# Substitutions in a minibinder against an SH3b domain

A tryptophan, with its broad ring system and its ability to donate a hydrogen bond, is the most distinctive residue of this binding site. It lies on a strand of the target, an SH3b domain-containing protein from Pseudomonadota.

Target sequence: MSMKGYLGAGMVAALCWTGGAWAAPAKPVPYWASLTQEEARMRVGPSLDYPSNWVYRRRDLPVKVVQVLGLWRKVEDPSGTQGWMHVRLLSDTPTAIVTADIAPMRDSPSEDGRALFRAQKGVVGRLSSCGKGWCAFDVGGQKGFVRASDIWGATR

Starting minibinder, 86 residues: DENALYFKESSGSGGTETYRLSFRGASEEELDRFERDLEELIRRFRDTSPEAARELENGLRNFRNARRNGIDLYNREMVIDVPRRR

The two are predicted to dock like this:
Amino acid sequence: MSMKGYLGAGMVAALCWTGGAWAAPAKPVPYWASLTQEEARMRVGPSLDYPSNWVYRRRDLPVKVVQVLGLWRKVEDPSGTQGWMHVRLLSDTPTAIVTADIAPMRDSPSEDGRALFRAQKGVVGRLSSCGKGWCAFDVGGQKGFVRASDIWGATR
Amino acid sequence: DENALYFKESSGSGGTETYRLSFRGASEEELDRFERDLEELIRRFRDTSPEAARELENGLRNFRNARRNGIDLYNREMVIDVPRRR
């Protein structure tokens, strides 16, 4: 912040770095992430010298980060495929994909809740909270509570 | 390769050519043929990059697994980066 030129004084020296450079350290592995772009290239190793094996075309697809090496993350996709992605392809936004054939999205986090929507296997959505086996799930603005066992992703 | 469900070539800048294969809408016969072609590709990498071949073998296993449930095949494209000659 601050500071204009007059502050070659001590305050500005302490605040040379912006908050953007001040990022919390990455979580210990494993941790959840999601694809931030429409296209995300996966490589068989942790550098540009390694060949690619997959290009993902699903924004918000959940992945599990299982290894960190510099700017590279070894991730696991919903089928168990592992490979390396550059960290810029990943977001901390919590997401999940439906793995059950049908996942009812309910108006309350309980089996007694009314099913507002039914999400088919393969539906991807964002998570806002999880607890007691239920997660608040948002699929394109359609919101409801889904059982954590019906999804794969940042259910923690 | 014309029996690939989707084949897209992009010019790499000097070092590689990239091929993409989409499985959306693929028949079981097309997936079987792709599986055989992928096994051949893995064999080629064993001589030049054993680590890459091992990762592609893992990818083949996961391709087979995802094929049964279908959800991952439609979220991604298989990519083959071929070094250019020279």

Structures and outcomes here are computed rather than measured, with each substitution judged by how a model rates the interface.

The binder's third strand pairs with the target's backbone at Asn53 and Val55, on either side of that tryptophan, Trp54. Every substitution is made in the binder, and each variant is compared with its parent, the best design so far.

1. What does changing asparagine 65 to phenylalanine do? Prediction: The variant ranks worse. Asn65, on the binder's second helix, only grazes the target's Ser79, and with phenylalanine the model cannot place the binder confidently. A bulky ring may be ill suited to this polar edge.

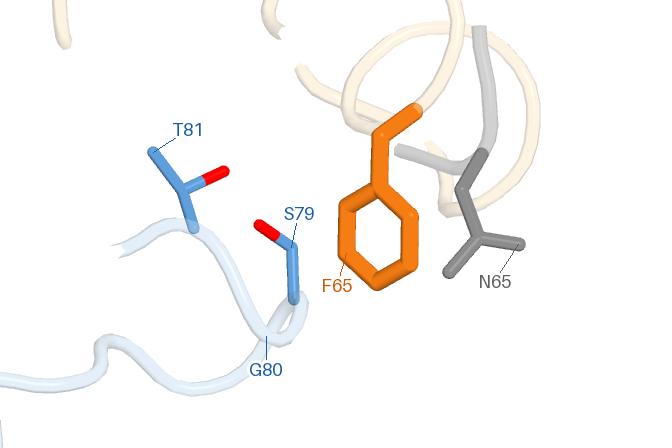
Asparagine 65 (gray) to phenylalanine (orange), with the target's Ser79, Gly80 and Thr81 in blue. Here and below, any dashes link polar atoms that lie close in one sampled model; some don't hold up in repeat predictions, and the text doesn't count them.

2. How about arginine 76 to glutamine with methionine 78 to alanine? Prediction: The pair scores below the parent. On the binder's third strand, Arg76 forms a salt bridge with the target's Asp77 and hydrogen bonds to its Tyr56, Ser79 and Thr81. Both original residues also lie against target Trp54. No reliable complex emerges, and either shortened side chain could be responsible.

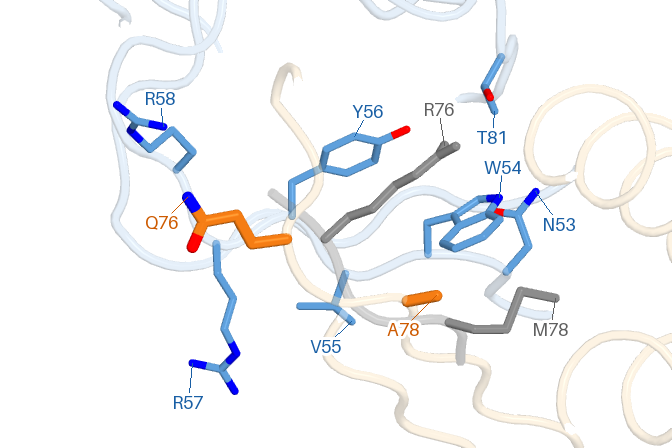
Arginine 76 to glutamine and methionine 78 to alanine, overlaid on the parent's pose near target Trp54 and Tyr56.

3. What follows from isoleucine 71 to aspartate plus arginine 76 to tyrosine? Prediction: This variant comes out behind. The binder's Ile71 sits in a loop against target Lys121 and Gly122. Aspartate puts a charge in place of that hydrocarbon, while tyrosine cannot reproduce arginine's salt bridge. The binder's placement becomes uncertain, and the two effects cannot be separated.

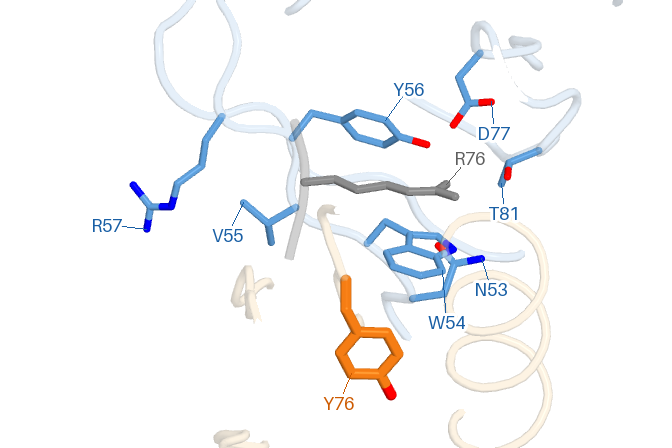
Arginine 76 to tyrosine, overlaid on the parent's pose near target Trp54, Tyr56 and Asp77.

4. What about aspartate 72 to histidine? Prediction: It ranks below the parent, and no dependable pose appears. The binder's Asp72 sits near the like charge of target Asp77, but it also rests on the target's Pro78 and hydrogen bonds to its Ser79. Those loop contacts may outweigh any repulsion.

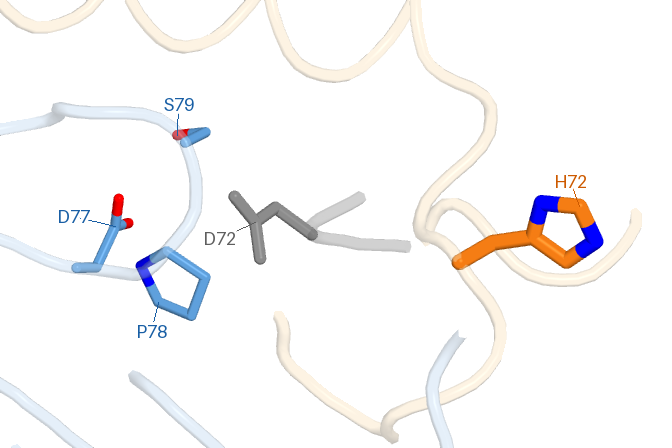
Aspartate 72 to histidine, overlaid on the parent's pose beside target Asp77, Pro78 and Ser79.

5. How does glutamate 77 to serine fare? Prediction: It is expected to destabilize the complex. The binder's Glu77 pairs its backbone with target Val55 and makes a salt bridge to target Arg57. Serine could keep the backbone bond, so the lost charge and reach may explain why the model settles on no clear arrangement.

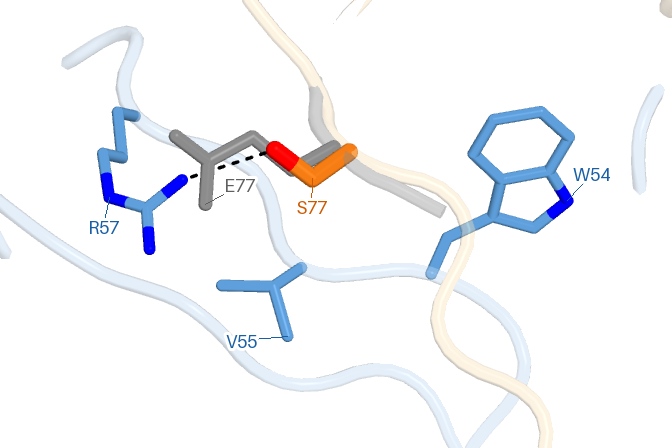
Glutamate 77 to serine, with target Trp54, Val55 and Arg57.

6. What happens with asparagine 69 to arginine? Prediction: The variant scores far above the parent and replaces it. Asn69, on the binder's second helix, merely brushes target Lys121. Arginine hydrogen bonds to the backbone of target Pro78 and lies against its neighbour Ser79, suggesting that the longer reach helps secure this loop. The binder's Ile71 also trades target Gly122 for Pro78.

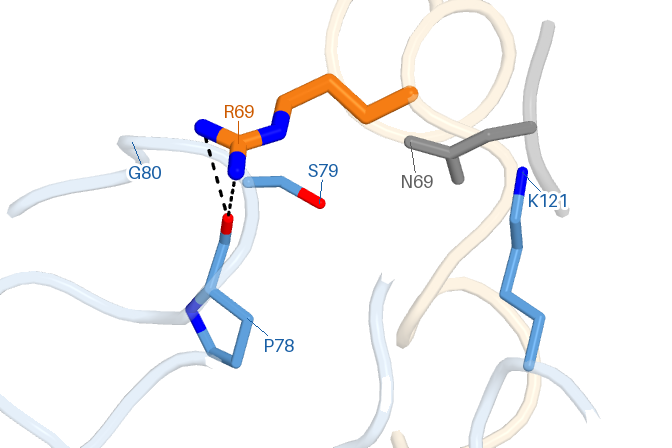
Asparagine 69 to arginine, with target Pro78, Ser79 and Lys121.

7. What of arginine 69 to threonine together with aspartate 72 to isoleucine? Prediction: The combination ranks far worse, with no trustworthy pose. Both original residues hydrogen bond to the target's loop at Pro78 and Ser79. Threonine is probably too short to do so, and isoleucine's side chain has no polar group, so either may contribute.

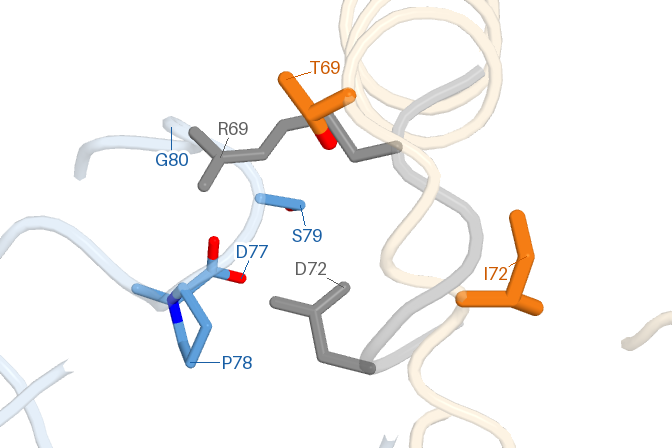
Arginine 69 to threonine and aspartate 72 to isoleucine, with target Asp77 through Gly80.

8. Where does glutamate 55 to histidine land? Prediction: It comes out ahead and becomes the parent. Glu55, on the binder's second helix, has no lasting contact with the target, whereas histidine meets target Val44. The added packing plausibly helps, even though the binder's Glu77 stops resting against target Arg57.

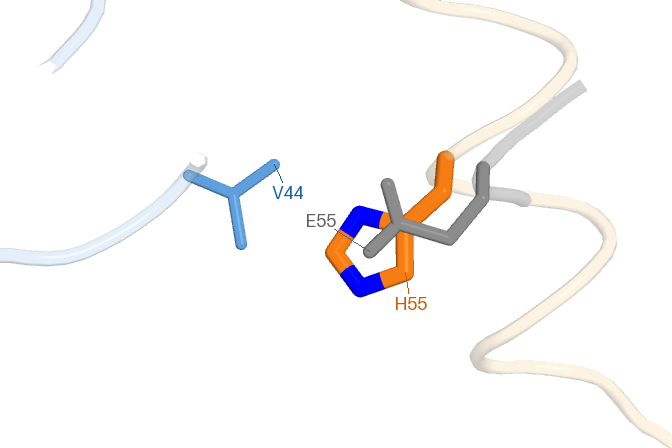
Glutamate 55 to histidine, with target Val44.

9. What is the effect of isoleucine 71 to alanine? Prediction: The variant falls far below the parent. Isoleucine nestles among the target's Pro78, Thr99 and Lys121, and alanine holds none of them. New contacts elsewhere, including binder Ala66 against target Trp54, apparently cannot make up for the missing nonpolar bulk.

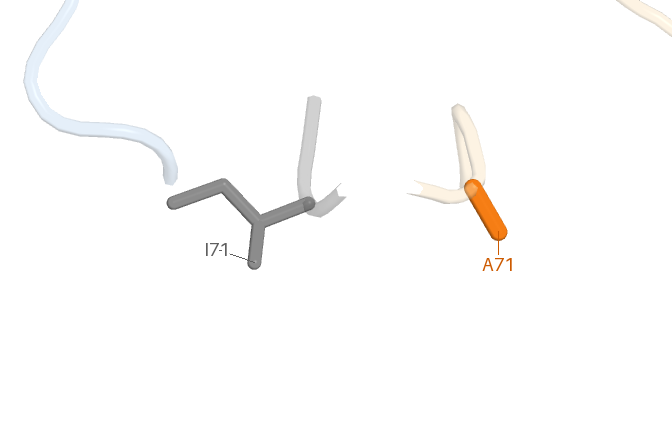
Isoleucine 71 to alanine, with the parent overlaid on the new pose.

10. How do methionine 78 to tryptophan and aspartate 81 to alanine fare together? Prediction: They rank worse. The new tryptophan lies against target Trp54, as methionine does, while alanine, further along the third strand, gives up only faint contact with target Pro51 and Ser52. The contacts offer no clear explanation.

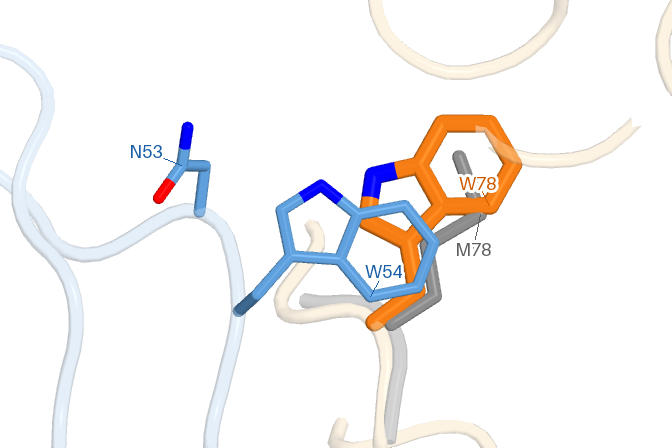
Methionine 78 to tryptophan, with the parent overlaid on the new pose near target Asn53 and Trp54.

11. What about methionine 78 to phenylalanine? Prediction: It comes out far behind, leaving the binder's position unresolved. Flexible methionine may fit against target Trp54 better than a rigid ring. Size alone is an unlikely cause, since the larger tryptophan keeps that contact in the previous variant.

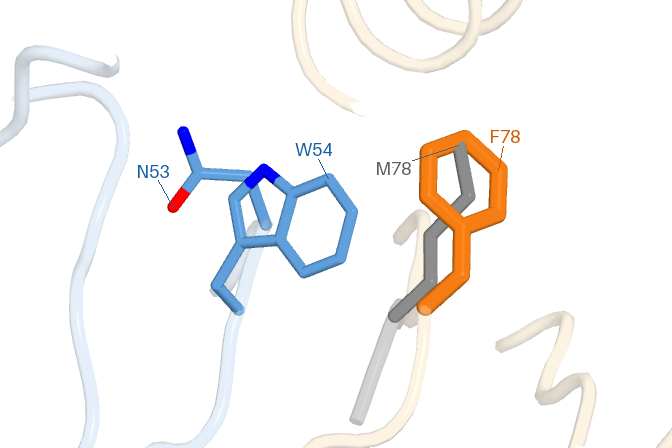
Methionine 78 to phenylalanine, overlaid on the parent's pose near target Asn53 and Trp54.

12. What does arginine 76 to valine do? Prediction: It is predicted to destabilize the complex greatly, and no convincing pose remains. Short, nonpolar valine can supply neither the salt bridge to target Asp77 nor the hydrogen bonds to target Tyr56 and Thr81. With glutamine and tyrosine also appearing in lower-ranked variants, arginine's combined length and charge seem important.

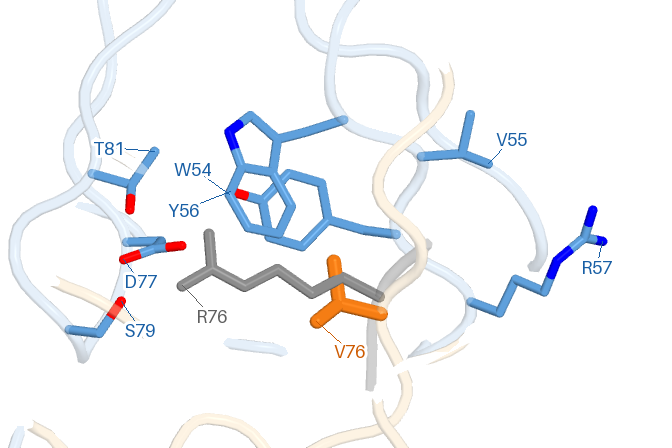
Arginine 76 to valine, with target Trp54, Tyr56, Asp77 and Thr81.

13. How does asparagine 65 to glutamine compare? Prediction: It scores about level, and the parent stays. Both amides only skim target Ser79. Given the phenylalanine result, this position appears to tolerate a little extra length more readily than an aromatic ring.

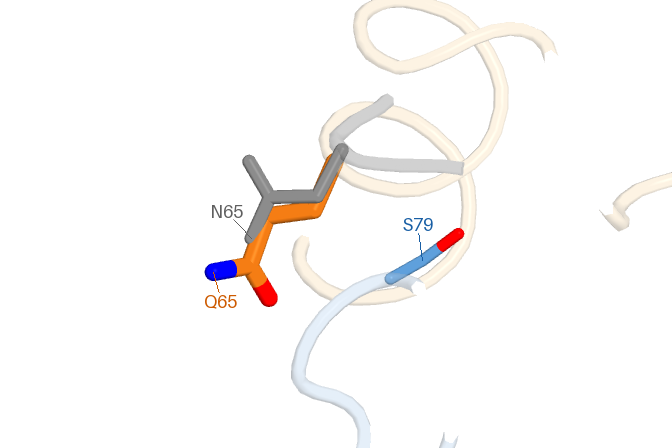
Asparagine 65 to glutamine, with target Ser79.

14. What comes of alanine 66 to leucine? Prediction: The variant ranks far worse. Ala66, on the binder's second helix, makes only glancing contact with target Ser79, yet leucine leaves the model unsure where the binder sits. There is probably too little room for a larger side chain.

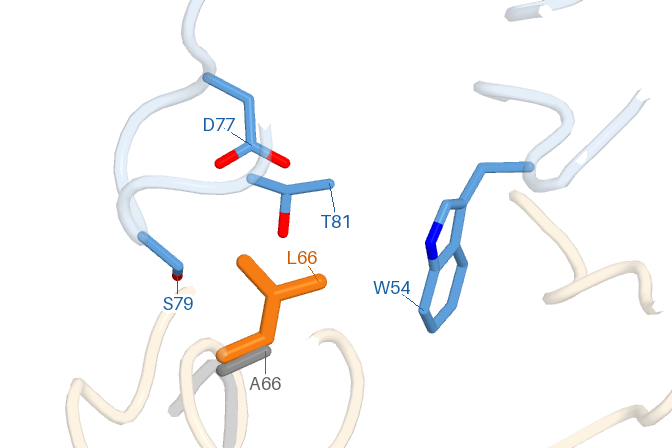
Alanine 66 to leucine, overlaid on the parent's pose near target Trp54, Ser79 and Thr81.

15. What about asparagine 62 to aspartate with asparagine 75 to histidine? Prediction: The pair scores above the parent and is carried forward. On the binder's second helix, Asp62 keeps asparagine's packing against target Trp54 and Thr81 and adds a hydrogen bond to the tryptophan. In the binder's loop, His75 retains the backbone bond to target Arg57 and contact with Arg58. It also reaches the target's Leu61 and Val124 and hydrogen bonds to the backbone of its Gly122. Either substitution, or both, could account for the gain.

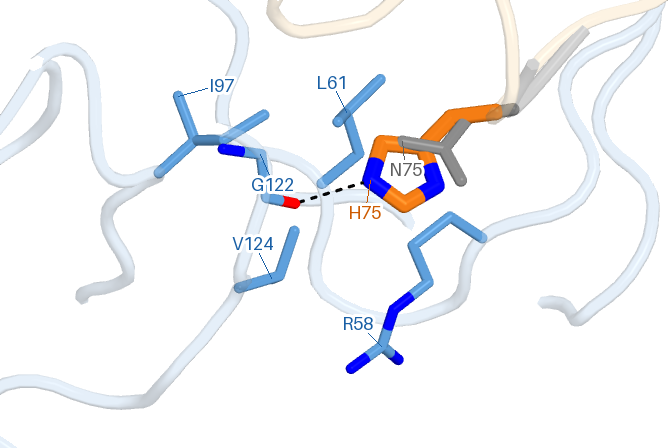
Asparagine 75 to histidine, with target Arg58, Leu61, Gly122 and Val124.

16. What follows from alanine 4 to glycine plus aspartate 37 to phenylalanine? Prediction: The ranking hardly moves, and neither is kept. These positions, in an early loop and the first helix of the binder, make no persistent target contact before or after.

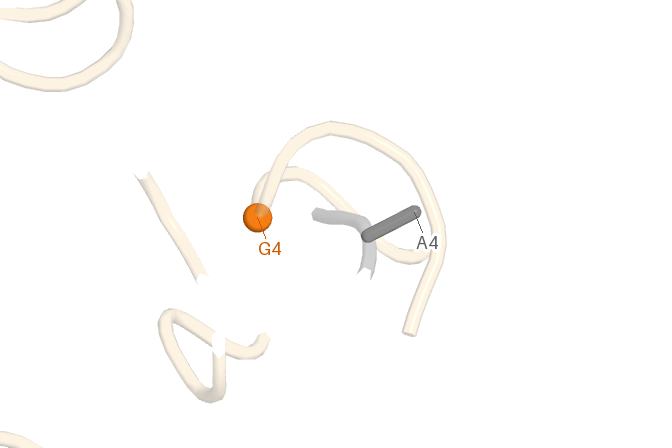
Alanine 4 to glycine, with the parent overlaid on the new pose.

17. How does glycine 12 to serine fare? Prediction: It roughly ties with the parent, which is retained. Neither residue engages the target from this spot on the binder's first strand.

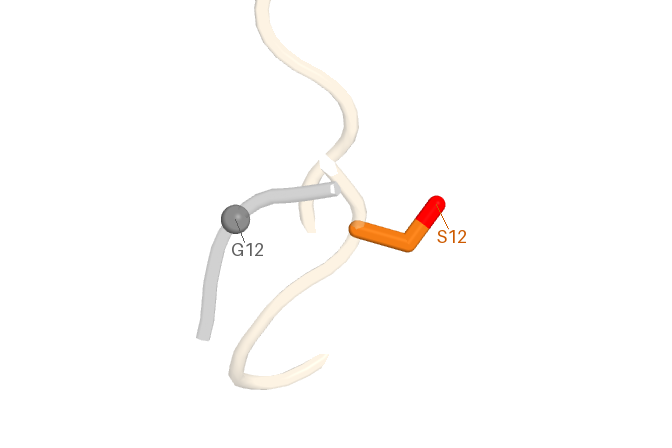
Glycine 12 to serine in the binder.

18. What does alanine 4 to glycine do alone? Prediction: It scores about the same and is not adopted. The deleted methyl group has no regular partner on the target, and glycine gains none.

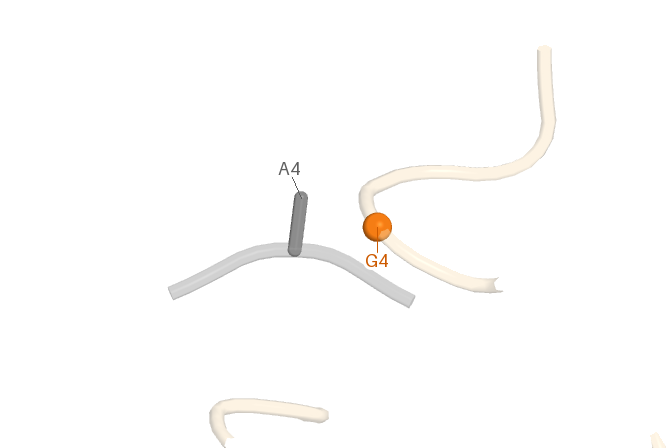
Alanine 4 to glycine in the binder.

The best design overall is variant 15, which ranks far better than the start and has a confidently predicted interface. It carries glutamate 55 to histidine, asparagine 62 to aspartate, asparagine 69 to arginine and asparagine 75 to histidine.

Final sequence: DENALYFKESSGSGGTETYRLSFRGASEEELDRFERDLEELIRRFRDTSPEAARHLENGLRDFRNARRRGIDLYHREMVIDVPRRR

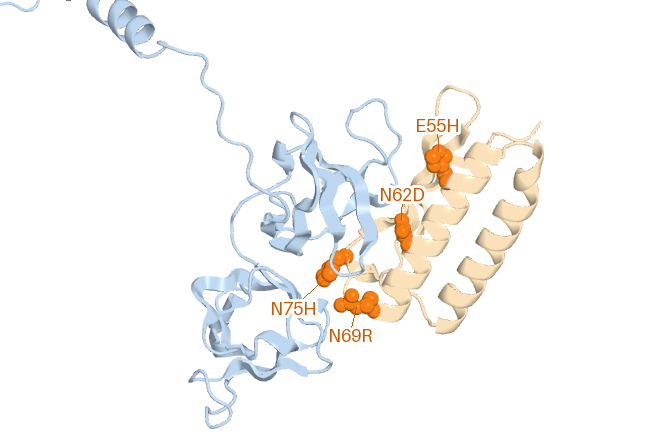
The final complex, with the target pale blue, the binder pale orange and side chains that differ from the start as orange spheres.

The predictions favor a binder that pairs a strand with the target through the backbones of its own Glu77 and Val79, and surrounds target Trp54. On that binder strand, they prefer a long, positive Arg76 facing target Asp77, an acidic Glu77 beside target Arg57 and a flexible Met78. The binder's Arg20 adds a salt bridge to target Glu39, though no variant tests it.

Around the target's Pro78 and Ser79, the preferred binder residues are a long hydrogen bond donor at 69, a substantial nonpolar side chain at 71 and a small acceptor at 72. Binder Asp62 and His75 are favored as a pair, each adding a hydrogen bond. His55 is favored too, although its contact with target Val44 does not feature in the final interface.

The predictions argue against shrinking binder positions 71, 76 or 77, adding bulk at 66, placing aromatic rings at 65 or 78, or replacing Asp72 merely because a like charge is nearby.